# Mutating a minibinder against a TNase-like domain

The target was a TNase-like domain-containing protein from Candidatus Roizmanbacteria. The site took in its N-terminal segment, a neighbouring helix and an exposed strand. The binder was a 65-residue miniprotein with two strands between two helices.

Target sequence: MGYLVFRLYGVNAPEVKESYFEEAKAFTQNLVLGKEISFEQETNYKVDKFGRELGYVFIDGVNLNIELVKNGLAKVVLYEKRAKIKYQDELLSAEKEAKQKRLGVWK

Starting binder sequence: MKIEEVKSLKDLKEAMQEYVDKGDNFIVFPQEGNKLKISYSSDNPKKAKEIEELIGDALYKIMFQ

Structure prediction before any mutation:
Amino acid sequence: MGYLVFRLYGVNAPEVKESYFEEAKAFTQNLVLGKEISFEQETNYKVDKFGRELGYVFIDGVNLNIELVKNGLAKVVLYEKRAKIKYQDELLSAEKEAKQKRLGVWK
Amino acid sequence: MKIEEVKSLKDLKEAMQEYVDKGDNFIVFPQEGNKLKISYSSDNPKKAKEIEELIGDALYKIMFQ
């Protein structure tokens, strides 16, 4: 991970004026602050056109990208012309569960 | 650098160095391979909470915007 700009890949979280922004921010903050985190760069699309490293954040073995989706605090984003992303099956499963439970953005 | 101007982990570390230089407890950003820790503490709980909220805002911006 360096001091470069990075971004969580495969997910779209609420922006400032969107519903569940504060919840997504609080959820992320509660998992990350004061904890040791690690970043795993995506192997099939490592850097976007703006120079940002794309990947996944882990806290104690927990994938933040997946947990946001599982709680309805982010949606899965996939690009038709790109290779399958590393945690695609887990992300889609988490999204299906969040939809079934009508969590967050699926209410 | 002001914390509201942060766009990367490097920016965040630079912005938080100002608080360390003023004698506050410091943020630890050890980069060892793919691991790091982000925290801030102070003997003043209100100040510590305010700074942690600003760090949370900056991290969300880095990760999703």
């Amino acid at each position: 991970m360096g001091y470069l700009v990075f971004r969580l890949y495969g997910v779209n979280a609420p922006e400032v004026k969107e519903s569940y922004f504060e919840e997504a921010k609080a959820f992320t903050q509660n998992l990350v602050l004061g904890k040791e985190i690690s970043f795993e760069q995506e192997t099939n699309y490592k850097v976007d056109k703006f120079g940002r490293e794309l990947g996944y954040v882990f806290i104690d073995g927990v994938n933040l990208n997946i947990e946001l989706v599982k709680n309805g605090l982010a949606k899965v984003v996939l690009y038709e012309k790109r290779a399958k992303i590393k945690y695609q099956d887990e992300l889609l499963s988490a999204e299906k569960e969040a939809k079934q439970k009508r969590l967050g953005v699926w209410k | 650098m002001k914390i509201e101007e942060v766009k990367s982990l490097k920016d965040l570390k630079e912005a938080m160095q100002e608080y360390v230089d003023k004698g506050d407890n410091f943020i630890v950003f050890p980069q060892e391979g793919n691991k790091l820790k982000i925290s801030y503490s102070s003997d003043n709980p209100k100040k510590a909470k305010e700074i942690e909220e600003l760090i949370g805002d900056a991290l969300y911006k880095i990760m999703f915007q």

All structures and binding outcomes described here were predicted by a model, and none was measured. Each step mutated the best design so far, called the reference, and only improvements were carried forward.

## Step 1: Y60W

The Y60W mutant was predicted to bind about as well as the reference. Tyr60, in the binder's second helix, had packed against target Ala13, Phe21, Ala24 and Lys25 and hydrogen-bonded to the Pro14 backbone. Tryptophan kept only Phe21 and Lys25, so its broader ring may have offset the losses. Tyrosine was retained.

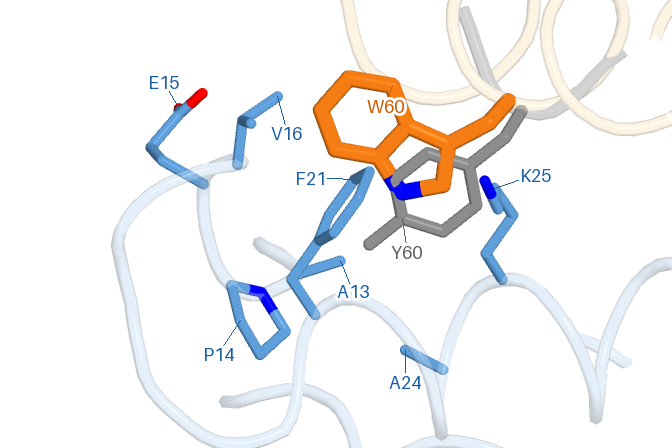
Y60W beside target Pro14, Phe21 and Lys25, with the old side chain gray, the new one orange and the target blue. Dashes in these pictures mark polar contacts in a single prediction; some don't hold up in repeat predictions, and the text doesn't count them.

## Step 2: N34F

Introducing N34F brought a steep decline in predicted binding. Asn34, in the loop before the binder's second strand, had formed a main-chain hydrogen bond with target Phe39. The mutant could not be placed reliably on the target. Asparagine suits tight turns, and phenylalanine may have disturbed this one.

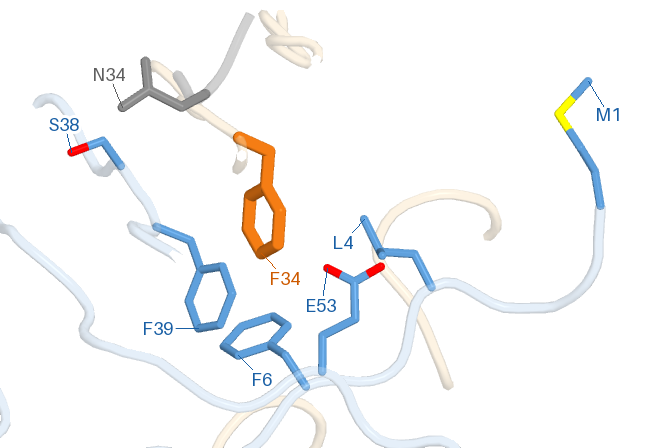
N34F near target Leu4, Ser38 and Phe39.

## Step 3: I62W

Predicted binding with I62W worsened. Ile62, in the binder's second helix, had rested against target Phe6, whereas the mutant had no dependable binding position. The indole was perhaps too bulky for that space.

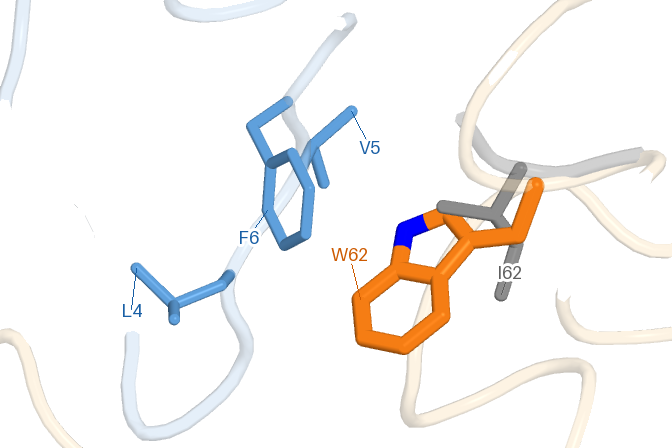
I62W near target Leu4, Val5 and Phe6.

## Step 4: P30K

The binder bearing P30K outperformed the reference in the prediction and replaced it. Neither residue at this first-strand position touched the target consistently. Elsewhere, binder Gly56 and Asp57 gained hydrogen bonds to target Gln29 and Tyr60 reached target Thr28, while contacts with target Gly34 were lost. Proline lacks a backbone NH, so removing it may have regularized the binder's strand.

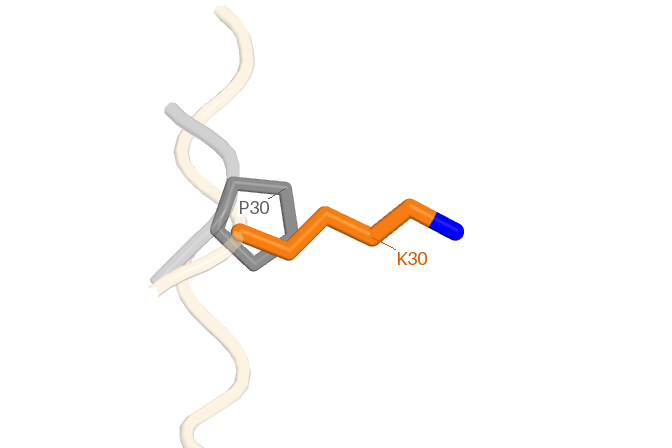
P30K, with no target residue close enough to be drawn.

## Step 5: S8R/N34G

Given S8R/N34G, the model expected greatly diminished binding. Binder Ser8 had touched target Val5, and Asn34 now held the target Phe39 backbone through both main chain and side chain. No convincing complex emerged for the mutant. Arginine may have crowded Val5, or glycine, with no amide side chain, may have loosened the turn.

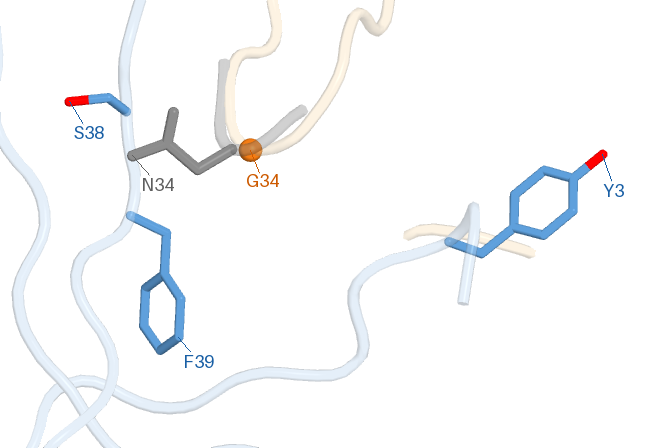
N34G near target Tyr3, Ser38 and Phe39.

## Step 6: Y60I/M63F

With Y60I/M63F, the binder was predicted to bind far worse. Binder Tyr60 had lain along the target helix, and Met63 had reached target Phe6, Leu8, Val57 and Leu64. The mutant's placement was uncertain. Losing an aromatic ring at one position or adding a rigid one at the other could each have spoiled the fit.

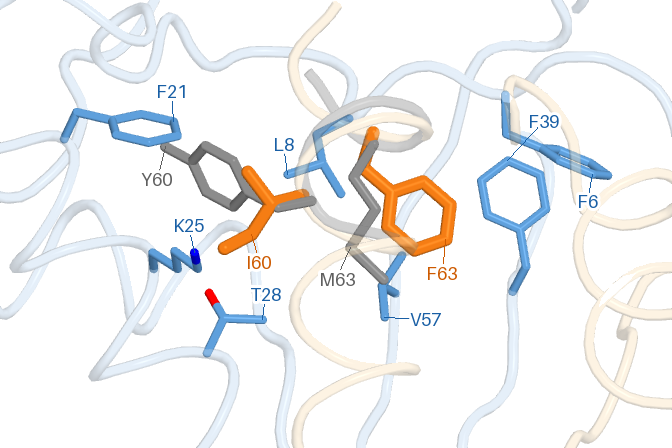
Y60I/M63F near target Phe6, Leu8, Phe21 and Thr28.

## Step 7: M63L/F64T

The M63L/F64T mutant was predicted to bind more avidly and became the reference. At the end of the binder's second helix, Leu63 kept target Phe6 and the main-chain bond to Leu8 but gave up Val57 and Leu64. Binder Thr64 still touched target Ala13, lost phenylalanine's contacts with Leu8 and Leu68, and bonded through its backbone to Arg7.

Farther away, binder Leu9 and Lys10 engaged target Leu4, and Leu9 also reached Phe39. The smaller pair may have let the whole binder settle more closely, although neither mutation could be credited alone.

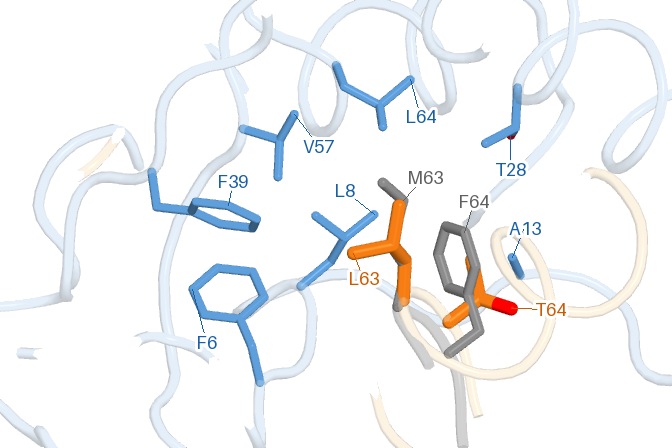
M63L/F64T near target Phe6, Leu8 and Ala13.

## Step 8: I27V

Introducing I27V lowered predicted binding. This residue in the binder's first strand made no lasting target contact in either form, yet binder Lys10 lost its hold on target Leu4, and Asn34 left target Tyr3. Removing a methyl group may have altered the internal packing that positioned them.

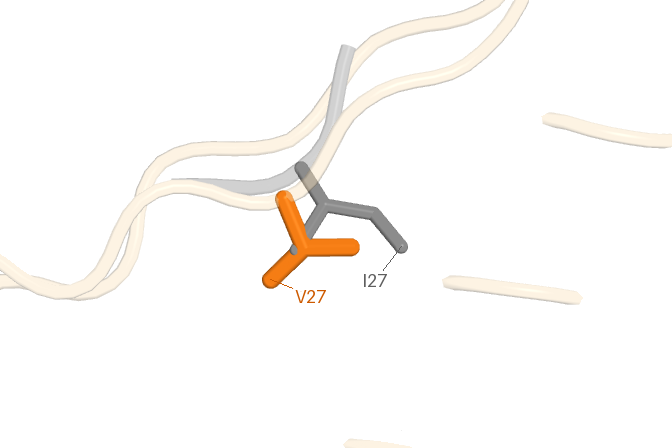
I27V, with no target residue near enough to be shown.

## Step 9: I62R

Predicted binding with I62R worsened sharply. Binder Ile62 now only grazed target Phe6 and Arg7, as did arginine, which also brushed Leu4. Binder Leu9 and Lys10 lost their main-chain bonds to target Leu4. A long, charged side chain beside this largely nonpolar segment probably disturbed the pairing.

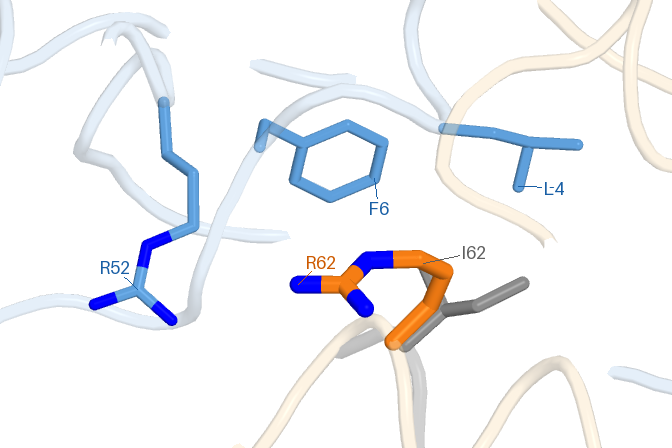
I62R near target Leu4, Phe6 and Arg52.

## Step 10: K35V

The binder bearing K35V underperformed the reference in the model. Lys35, on the binder's second strand, had formed a salt bridge with target Glu36. Valine made only glancing contact with target Glu36, Ile37 and Ser38, and binder Gln31 lost its hydrogen bond to target Gly2. Valine's preference for strands apparently could not make up for the missing charge.

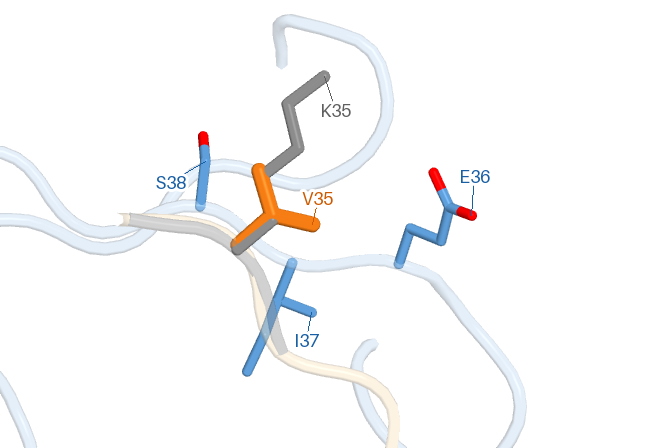
K35V beside target Glu36, Ile37 and Ser38.

## Step 11: E5D/S8T

Given E5D/S8T, the model expected improved binding, and this design became the reference. Both positions lay in the binder's N-terminal loop. Residue 5 stayed clear of the target, while Thr8 packed against target Val5, which serine had by then only skimmed. The added methyl group was a plausible cause, but E5D may have contributed.

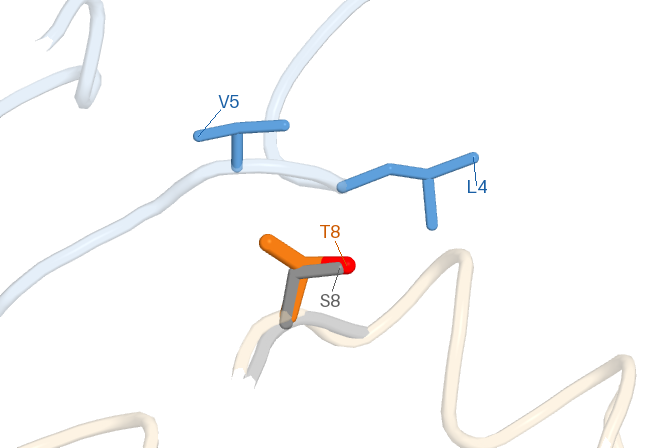
S8T beside target Leu4 and Val5.

## Step 12: I3L/K10E

With I3L/K10E, the binder was predicted to bind worse. Binder residue 3 had no persistent target contact, and Glu10, in the first helix, preserved lysine's packing and main-chain bond with target Leu4. The contacts did not explain the decline.

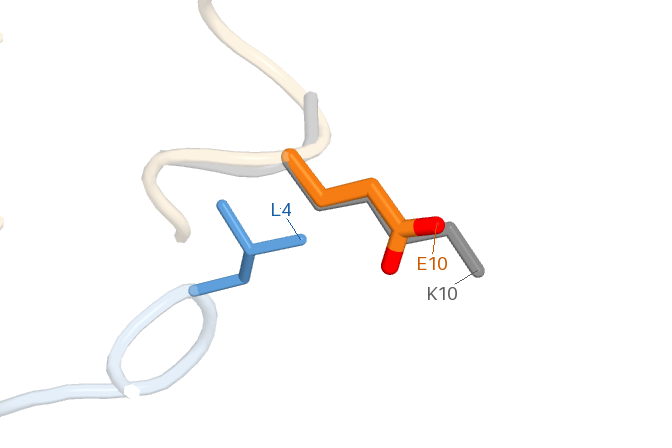
K10E beside target Leu4.

## Step 13: K10E/I27V

The K10E/I27V mutant was predicted to bind less avidly than the reference. Binder Glu10 touched target Leu4 but lost the main-chain bond, and Val27 remained out of contact. Binder Ile38 and Leu63 also released target Gly34 and Phe6, respectively. Because I27V alone had already been unfavorable, the charge reversal's share remained unknown.

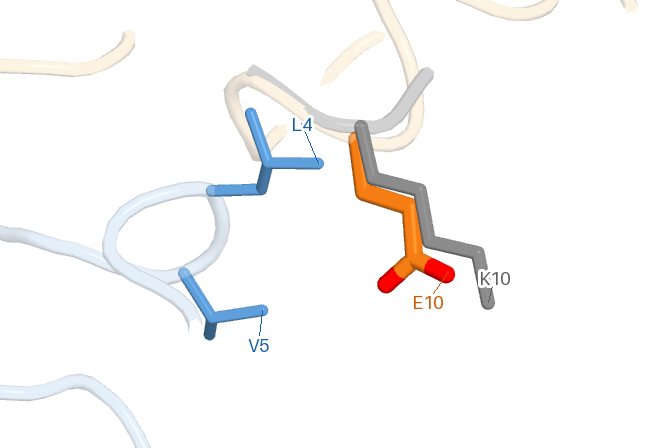
K10E near target Leu4 and Val5.

## Step 14: I62E

Introducing I62E caused a large fall in predicted binding. Glutamate lightly touched the target from Leu4 to Arg7, while binder Thr8 lost target Val5 and Leu9 lost target Leu4. Both charges and a bulky ring had now fared poorly here, suggesting a need for a compact hydrophobic residue despite its sparse contacts.

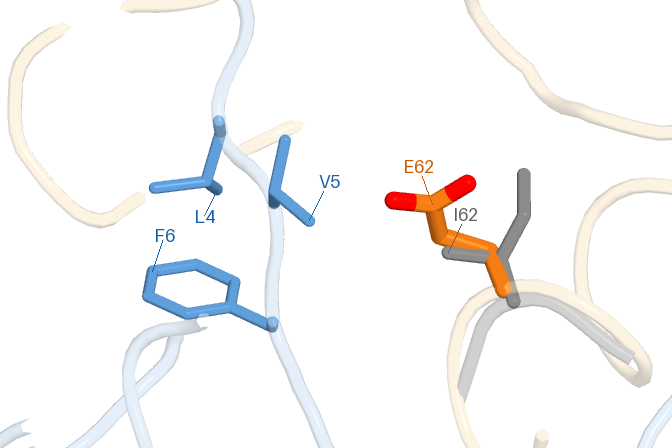
I62E near target Leu4, Val5 and Phe6.

## Step 15: Y60Q

Predicted binding with Y60Q worsened greatly. Binder Tyr60 had spanned target Ala13, Phe21, Ala24, Lys25 and Thr28 and bonded to the Pro14 backbone. With glutamine, the model found no trustworthy arrangement. Since tryptophan had been tolerated without that bond, the aromatic surface probably mattered more than hydrogen bonding.

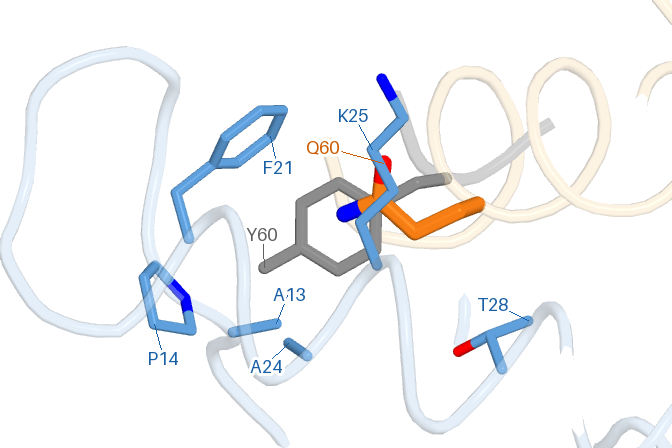
Y60Q near target Pro14, Phe21, Lys25 and Thr28.

## Step 16: L9N/L63F

The binder bearing L9N/L63F fell far below the reference in predicted binding. Binder Asn9 lost leucine's contact with target Phe39 and bonded to the Leu4 backbone through its side chain instead of its main chain. Binder Phe63 kept target Leu8 and traded Phe6 for Thr28, Val57 and Leu64, while Lys10 left target Leu4. Either a polar residue in a nonpolar patch or an oversized ring could have been responsible.

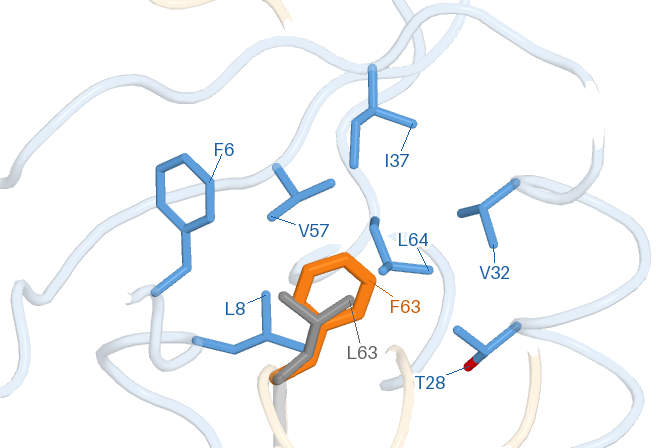
L63F among target Phe6, Leu8, Thr28, Val57 and Leu64.

## Step 17: Q65R

Given Q65R, the model expected diminished binding. The binder's terminal Gln65 had hydrogen-bonded to the target Pro14 backbone and packed against Glu15. Arginine lost both interactions, although its backbone bonded to target Arg7 and Arg52. A neutral amide may have fitted better beside these positive residues.

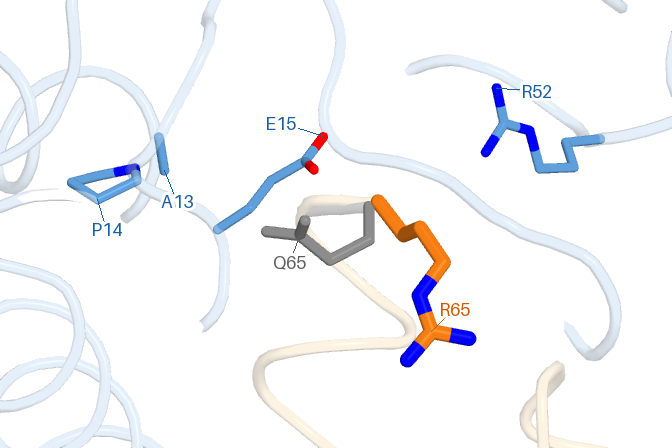
Q65R near target Pro14, Glu15 and Arg52.

## Step 18: L63V/Q65E

With L63V/Q65E, the binder was expected to bind much worse. Binder Val63 retained leucine's contacts, but Glu65 lost the bonds to target Pro14 and Arg52 and only brushed Arg7 and Glu15. The binder shifted, breaking its main-chain pairing with target Leu4. Repulsion from target Glu15 or valine's poor fit in helices may have contributed.

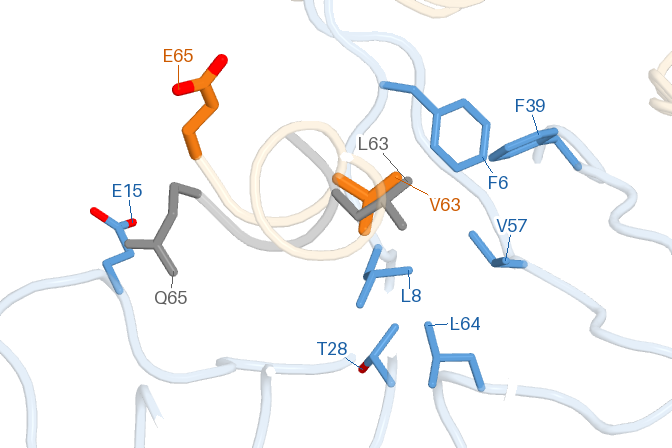
L63V/Q65E near target Phe6, Leu8 and Glu15.

## Step 19: D57Y

The D57Y mutant was predicted to bind much as the reference did. Asp57, in the binder's second helix, had formed a salt bridge with target Lys25. Tyrosine instead packed against Lys25 and Phe21, apparently an even exchange, and aspartate was retained.

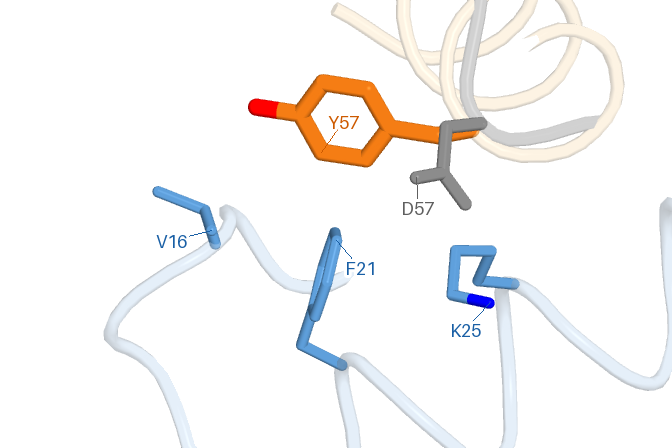
D57Y near target Val16, Phe21 and Lys25.

## What the predictions favor

The best design was that of step 11, carrying E5D/S8T/P30K/M63L/F64T. It had a confidently modelled interface and far better predicted binding than the start.

Final binder sequence: MKIEDVKTLKDLKEAMQEYVDKGDNFIVFKQEGNKLKISYSSDNPKKAKEIEELIGDALYKILTQ

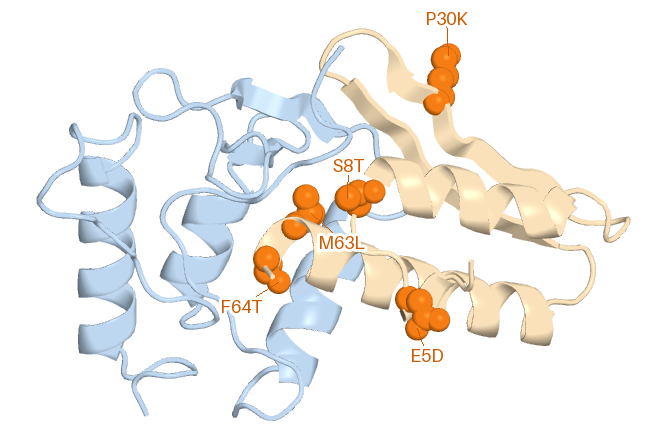
The final complex, with the target pale blue, the binder pale orange and the side chains that differ from the start as orange spheres.

The predictions favored a binder that paired with the target's backbone in several places: Leu9 and Lys10 with target Leu4, residues 34, 36 and 38 with the target's exposed strand, and Leu63 with target Leu8. Around these bonds, they favored an aromatic ring at binder position 60 against the target helix, a compact hydrophobic residue at 62, asparagine at 34, lysine at 35 opposite target Glu36, and glutamine at 65. Position 57 accepted either a salt bridge or aromatic packing.

Leu63 with Thr64, and Asp5 with Thr8, were supported only as pairs. Away from the interface, lysine was preferred to proline at binder position 30, and isoleucine to valine at 27.

The predictions argued against charge or bulk at binder position 62, loss of the ring at 60, replacement of Asn34, and a charged side chain at 65, though some of this evidence came from paired mutations. Several unfavorable designs lost the pairing with target Leu4 even when mutated far from it in sequence, which made that pairing worth checking after any change.